Interviewer: The target is a cupin from Actinomycetes: MTRVRRLADVDVPVEALPSDEVVAGAPAAGTVALATIGGAEVGLWRMTEGTATDVEVDEAFVVLSGRATIRFAGGEAIEIASGDLVTLVAGERTEWTVHEALTKLYVA

The starting antibody Fv is: VH: QVQLVQSGAEVKKPGSSVKVSCKASGGIFNQYVIHWVRQAPGQGLEWIGRILIQIDETNYNQKFKGRATITADKSTSTAYMELSSLRSEDTAVYYCARPQLIRQLNLDYWGQGTLVTVSS VL: QIQLTQSPSSLSASVGDRVTITCSASSSIRYLYWYQQKPGKAPKAWIYFASNLQSGVPSRFSGSGSGTDYTLTISSLQPEDFATYYCQQSERFLSTFGGGTKVEIK

Co-folded model of the target and the binder:
């Protein structure tokens, strides 16, 4: 069991997002699971510049690097950057526009 | 592009063990979660367990805990499921399956299945 | 741990019929998935997060529900829809499947 992870040293390989999810650019995304606790997964997620749609899960995350805008189906939009804590609710339909390649630490 | 290819059919005697392999191609194997699901003839799907490969973490259906062992070999991109103390009711097709990388738990990719027959 | 009870276990219907399949969980779940399986084949992912159709799934399929009670509906049954449908949940990394619903031509 690894108790300490140096997140700056963790690589998050990315792959092109499915074309039916892409709205603009050529975004790629990937995840790396790091731990599980209390029925939740803790890991890193990365997305490169571009715009893509998604359907969310129950999640809390902290942005480690990068910048993005998340638009929700109800019309709300949020700007997120390093240090922001964000919560998402399962079933929410979103559009992510990543302005600078973004890495987040998530619990979901 | 993602493909899961399983080992061939096996015939086993009660009390023995079987180890089924699931070789993955396409994608990034370290990011995979591999599930094992079986289906006895004429019956429904039964979840055995899963492995989160990056951190080598497993979870099992309580019914199989103590008999099932799920492992992965990163160097060969192959997951394994071993079931010990076999009984006739373990006769089933055994599937490996995985979710798409950016989705939780929906099993998008399935192997072709491996028939394991347990008979005397 | 969490049991999923599907109803009915089988049904016979005609092409064009509206078909509804239910899946009830023994305790509240957050994520319910549906699979279609035809004889001799591996299951196919069909609906995720209760109501979202997998790519390529015809729009006559829909899903709904939350908490413990979920449904899959086929608005106008087609010949290619004759299959067995399974629900699945995965709370706390422990997955279970429902017992399945076999949909047959009348």
């Amino acid at each position: 069991m690894t108790r300490v992870r140096r997140l700056a040293d963790v690589d998050v390989p990315v792959e092109a997002l499915p074309s039916d999810e892409v709205v603009a650019g050529a975004p790629a995304a990937g995840t790396v699971a790091l731990a599980t606790i209390g029925g939740a997964e803790v890991g890193l997620w990365r997305m490169t510049e571009g715009t893509a749609t998604d359907v969310e899960v129950d999640e809390a995350f902290v942005v480690l690097s990068g910048r993005a805008t998340i638009r929700f189906a109800g019309g709300e939009a949020i700007e997120i950057a390093s240090g922001d804590l964000v919560t998402l609710v399962a079933g929410e339909r979103t559009e992510w526009t990543v302005h600078e390649a973004l890495t987040k630490l998530y619990v979901a | 592009q993602v493909q899961l290819v399983q080992s061939g059919a096996e015939v086993k005697k009660p009390g023995s063990s079987v180890k089924v392999s699931c070789k993955a191609s396409g994608g990034i194997f370290n990011q995979y979660v591999i599930h094992w699901v079986r289906q006895a003839p004429g019956q429904g799907l039964e979840w055995i367990g899963r492995i989160l490969i990056q951190i080598d973490e497993t979870n099992y259906n309580q019914k199989f805990k103590g008999r099932a062992t799920i492992t992965a070999d990163k160097s060969t991109s192959t997951a394994y499921m071993e079931l010990s103390s076999l009984r006739s009711e373990d006769t089933a097709v055994y599937y490996c399956a995985r979710p798409q990388l950016i989705r939780q738990l929906n099993l998008d990719y399935w192997g072709q299945g491996t028939l394991v027959t347990v008979s005397s | 741990q969490i049991q999923l009870t599907q109803s009915p276990s089988s049904l016979s219907a005609s092409v064009g019929d509206r078909v509804t399949i239910t899946c009830s969980a023994s305790s509240s779940i957050r994520y319910l998935y549906w699979y279609q399986q035809k004889p001799g084949k591996a299951p196919k992912a069909w609906i995720y997060f209760a109501s979202n159709l997998q790519s390529g799934v015809p729009s006559r399929f829909s899903g709904s529900g939350s908490g413990t009670d979920y449904t899959l509906t086929i608005s106008s049954l087609q010949p290619e829809d004759f299959a067995t449908y399974y629900c699945q949940q995965s709370e706390r990394f422990l997955s279970t499947f429902g017992g399945g619903t076999k949909v047959e031509i009348k």

Designer: All structures and outcomes here are computed predictions, and none has been confirmed by experiment.

Interviewer: Numbering each chain sequentially, what does light-chain F49→H do?

Designer: The phenylalanine, in CDR-L2, rests against target V55 and V57. Histidine comes out ahead in the prediction and is kept. It only grazes target V55, E56 and V57, so the contacts don't explain the gain.

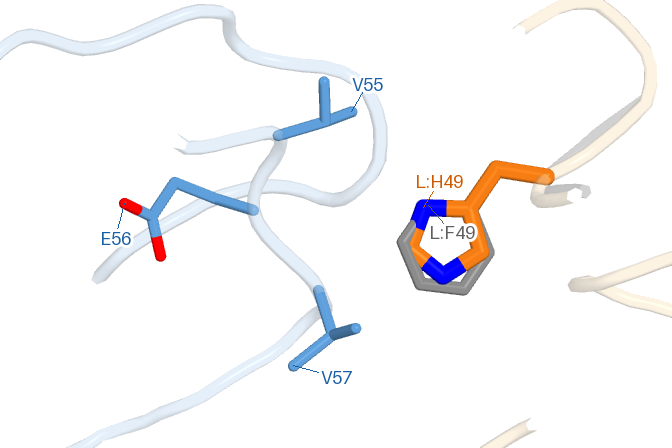
Light-chain F49→H, with the old side chain gray, the new one orange, and target V55, E56 and V57 blue. Each close-up shows one of several predicted models, with close polar atoms joined by dashes; the text follows the consensus of the predictions, so the two can differ.

Interviewer: What about light-chain Y31→L?

Designer: This CDR-L1 tyrosine lies against target V57 and A90 and hydrogen-bonds to the backbone of D58. With leucine, the design is predicted to bind far worse than the best design so far, and it has no reliable placement on the target. Losing both the broad ring and the hydroxyl may remove an anchor. Tyrosine stays.

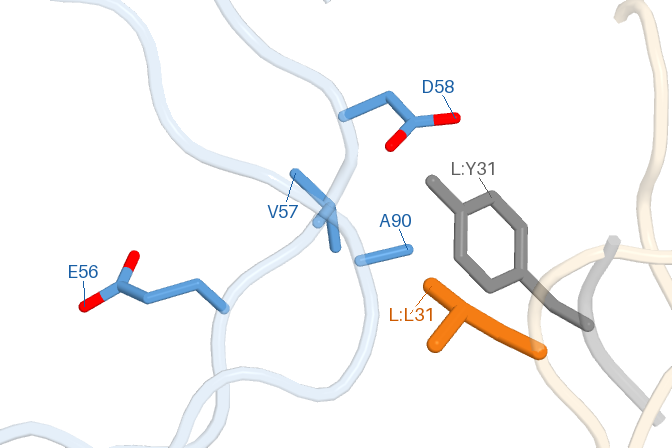
Light-chain Y31→L beside target E56, V57, D58 and A90.

Interviewer: How does heavy-chain I102→H + R103→K + Q104→R fare?

Designer: All three sit in CDR-H3. The isoleucine touches target L17 and A29, the arginine forms salt bridges with E21 and D54, and the glutamine brushes T31. The combination is predicted to bind better and becomes the best design so far. Histidine keeps the isoleucine's partners, adds target P18 and hydrogen-bonds to E21. Lysine retains the E21 bridge, and the new arginine reaches target Y106. The added contacts may help, but no single mutation can take the credit.

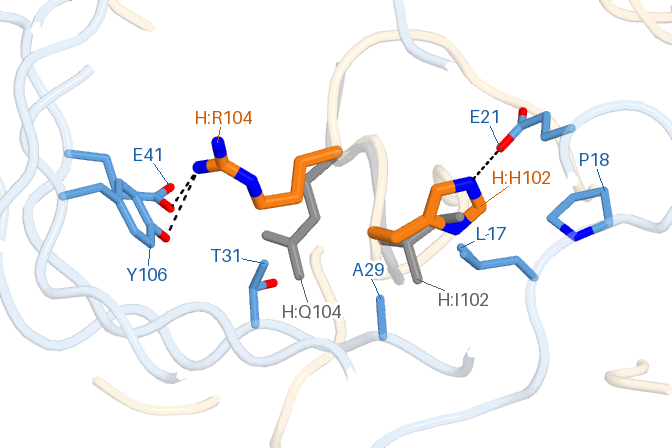
Heavy-chain I102→H + Q104→R among target residues including L17, P18, E21, A29 and Y106.

Interviewer: And light-chain S51→D?

Designer: The serine, in CDR-L2, hydrogen-bonds to target R93. The prediction comes out about level, so serine stays. Aspartate could in principle pair with that arginine, but it makes only glancing contact. Heavy-chain R104 gains a hydrogen bond to target T31, with no evident net benefit.

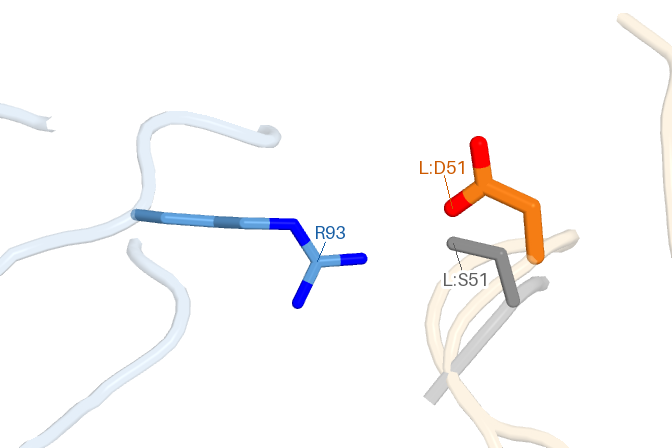
Light-chain S51→D next to target R93.

Interviewer: What happens with the reversal, light-chain H49→F?

Designer: The histidine skims target V55, E56 and V57. Predicted binding is about the same with phenylalanine, and histidine remains. Packing against both valines returns, apparently to little effect. Histidine's earlier advantage may depend on the rest of the binder, since CDR-H3 now differs.

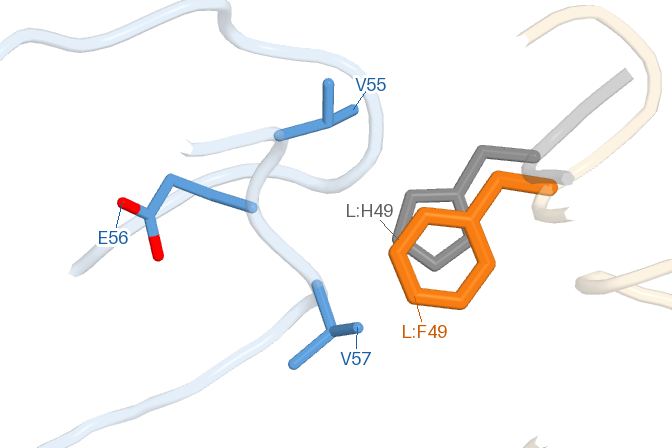
Light-chain H49→F beside target V55, E56 and V57.

Interviewer: What does light-chain R30→F do?

Designer: This CDR-L1 arginine makes a salt bridge with target D58. The design falls far behind in the prediction and is dropped. Its position on the target is too uncertain to read new contacts from. Phenylalanine offers an aspartate neither an opposite charge nor a hydrogen bond, which plausibly accounts for the loss.

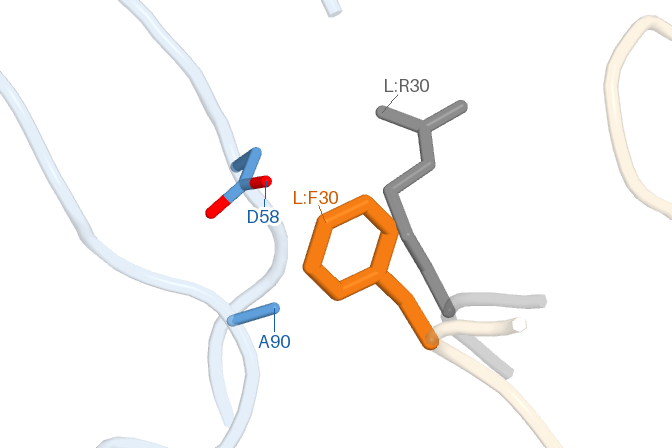
Light-chain R30→F with target D58 and A90.

Interviewer: How about heavy-chain P99→G?

Designer: The proline, near the start of CDR-H3, has no consistent contact with the target. Glycine comes out ahead in the prediction and is carried forward. It makes no lasting contact either, but heavy-chain L101 leaves target E15 for T31, A33 and E41, while heavy-chain Q31 loses packing against target P13 and V32. Proline restricts the backbone and glycine frees it, so the loop can probably settle into a better-fitting shape.

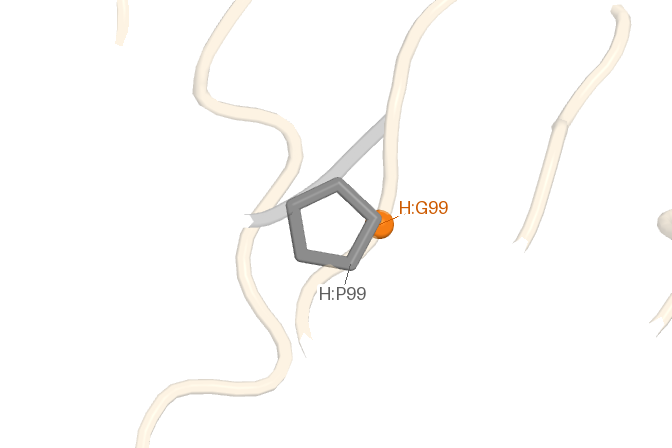
Heavy-chain P99→G, with the old binder laid onto the new pose.

Interviewer: What comes of heavy-chain H102→N?

Designer: In the best design so far, this histidine now has different neighbours. It nestles against target W45, E59 and Y106 and hydrogen-bonds to E59, while its backbone bonds to E41. Asparagine is predicted to bind worse, so histidine stays. The bond to target E59 and the Y106 contact survive, but the rest go. A small amide probably copies the ring's polarity without filling the space beside the tryptophan.

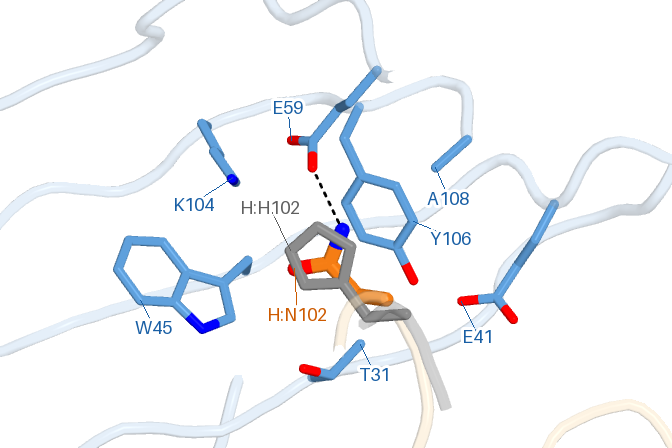
Heavy-chain H102→N among target residues including E41, W45, E59 and Y106.

Interviewer: And heavy-chain I28→A + L52→I + K103→H?

Designer: The CDR-H1 isoleucine touches target P13 and E15, and the CDR-H2 leucine touches A33. The lysine lies along target D54 and V57 and forms salt bridges with D54 and E56, close to the like charge of K104. This design comes out behind in the prediction and is set aside. Alanine hardly reaches target E15, and the new isoleucine just brushes A33 and T36. Histidine meets target W45 and D54, hydrogen-bonding to the latter, but makes no salt bridge. Thinner packing, lost charge pairing or both could be responsible.

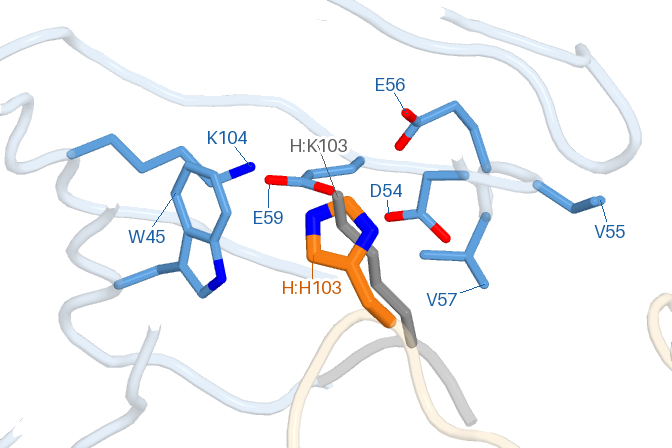
Heavy-chain K103→H among target residues including W45, D54, E56, V57 and K104.

Interviewer: How does light-chain F93→K compare?

Designer: This CDR-L3 ring covers target T36, G39, A40 and E41. Predicted binding is worse with lysine, so phenylalanine is retained. Lysine touches only target T36, with a hydrogen bond, and forms no salt bridge to E41. Elsewhere, heavy-chain I28 picks up target V14. A flat ring seems to cover this stretch of mostly small residues better than a flexible, charged chain.

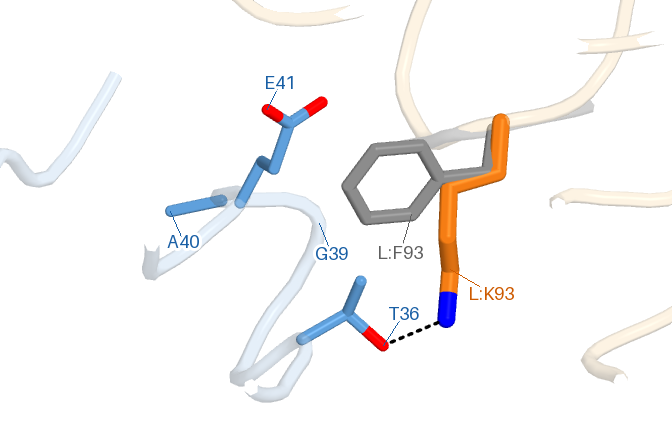
Light-chain F93→K against target T36, G39, A40 and E41.

Interviewer: What about heavy-chain L52→H?

Designer: Leucine sits against target A33. The mutation puts the design behind in the prediction and is not kept. Histidine still touches target A33 and adds a hydrogen bond to E41, while heavy-chain E57 loses its packing against target T36. The new bond may not repay the cost of taking a polar ring out of water and disturbing a neighbour.

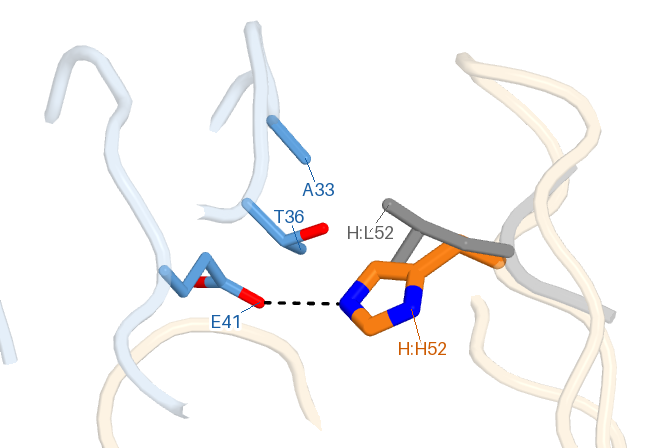
Heavy-chain L52→H near target A33, T36 and E41.

Interviewer: What does heavy-chain N106→P do?

Designer: This asparagine, toward the end of CDR-H3, has no stable partner on the target. The proline design is predicted to bind better and becomes the best design so far. Proline has no such partner either, though contact with target V57 passes from heavy-chain K103 to R104. It may hold the loop in a useful shape, but the contacts alone don't establish that.

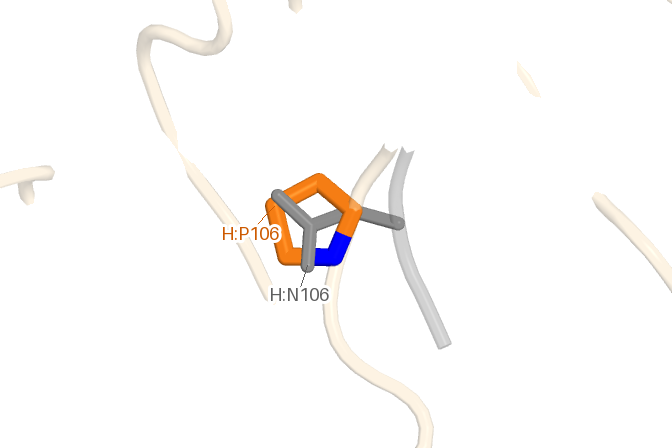
Close-up of heavy-chain N106→P.

Interviewer: How does heavy-chain I55→M + light-chain Y48→F + light-chain H49→Y turn out?

Designer: The CDR-H2 isoleucine rests on target L34 and A35. The framework tyrosine grazes target V55, and the histidine grazes V55 and V57. There is little to separate the designs in the prediction, so none of these mutations is kept. Methionine adds target A33, phenylalanine settles on V55, and the new tyrosine meets V57 and A90. Light-chain Y31 trades target A90 for more contact with D58. Hydrogen bonds disappear between heavy-chain H102 and target K104, and between light-chain N52 and target R93. The gains and losses may cancel.

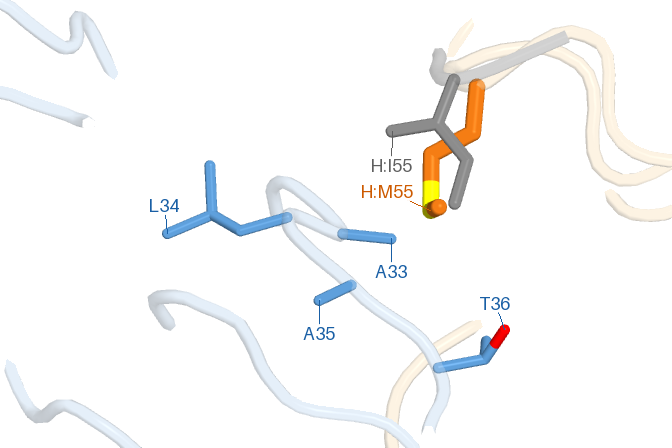
Heavy-chain I55→M alongside target A33, L34, A35 and T36.

Interviewer: And heavy-chain I55→T + H102→F + R104→Y?

Designer: The isoleucine contacts target L34 and A35. The histidine lies against target W45, E59 and Y106, bonding to E59, K104 and, through its own backbone, E41. The arginine touches target V57 and hydrogen-bonds to the backbone of G39 and A108. This design is predicted to bind far worse and is discarded, with no trustworthy bound arrangement to inspect. Phenylalanine lacks histidine's bonding nitrogens, tyrosine cannot match arginine's set of donors, and threonine offers less nonpolar surface than isoleucine. Any of these could contribute.

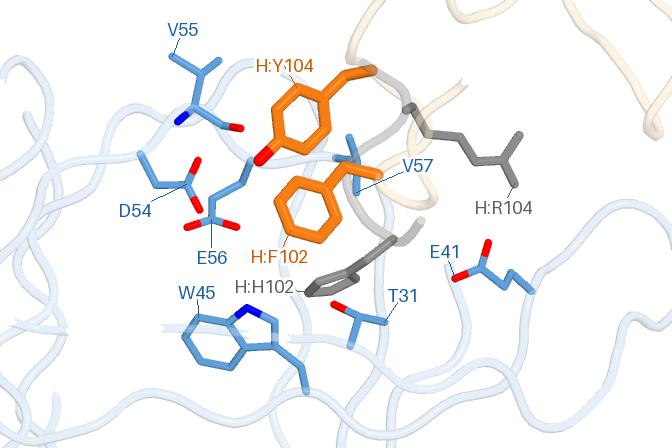
Heavy-chain H102→F + R104→Y, laid onto the earlier design's pose, with target residues including E41, W45, D54 and V57.

Interviewer: What happens with light-chain S55→I?

Designer: This CDR-L2 serine hydrogen-bonds to target D20. Predicted binding is essentially unchanged, and serine stays. Isoleucine leans against the same aspartate without bonding, which suggests that the hydrogen bond matters little or that packing makes up for it.

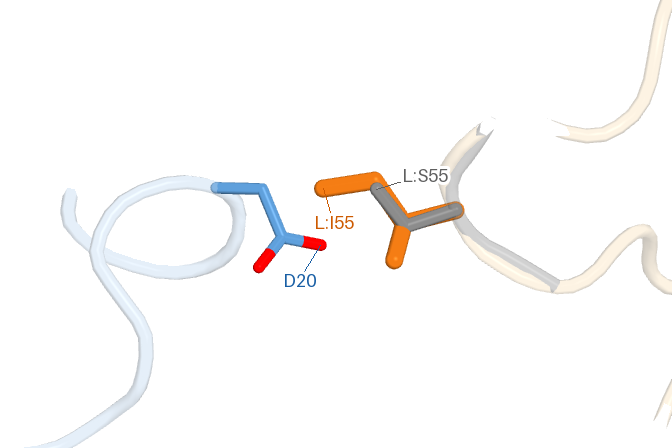
Light-chain S55→I next to target D20.

Interviewer: Which design is best overall?

Designer: The one carrying light-chain F49→H and heavy-chain P99→G + I102→H + R103→K + Q104→R + N106→P. It comes out far ahead of the start in the prediction, with a confidently modelled interface.

Its sequence is: VH: QVQLVQSGAEVKKPGSSVKVSCKASGGIFNQYVIHWVRQAPGQGLEWIGRILIQIDETNYNQKFKGRATITADKSTSTAYMELSSLRSEDTAVYYCARGQLHKRLPLDYWGQGTLVTVSS VL: QIQLTQSPSSLSASVGDRVTITCSASSSIRYLYWYQQKPGKAPKAWIYHASNLQSGVPSRFSGSGSGTDYTLTISSLQPEDFATYYCQQSERFLSTFGGGTKVEIK

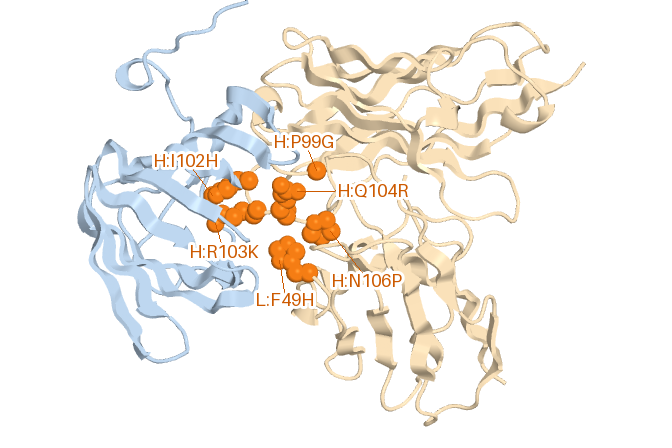
The whole complex, with the target pale blue, the binder pale orange, and side chains that differ from the start as orange spheres.

Interviewer: So what does this target want from a binder?

Designer: In the light chain, the predictions favor arginine at 30 to pair with target D58, tyrosine at 31 to pack and hydrogen-bond beside it, and phenylalanine at 93 over target T36 and G39 to E41. Light-chain positions 49, 51 and 55 look more tolerant.

In the heavy chain, they favor leucine at 52 against target A33, and histidine at 102, whose ring both packs and bonds among target W45, E59 and Y106. Heavy-chain K103 pairs with target D54, and R104 bonds to the target's backbone, although neither is changed in isolation. Glycine at 99 and proline at 106 each help, probably by shaping CDR-H3.

The predictions argue most clearly against replacing light-chain R30 or Y31 with a purely nonpolar side chain. They also discourage trading the nonpolar side chains of heavy-chain L52 or light-chain F93 for polar ones, even when that adds a hydrogen bond.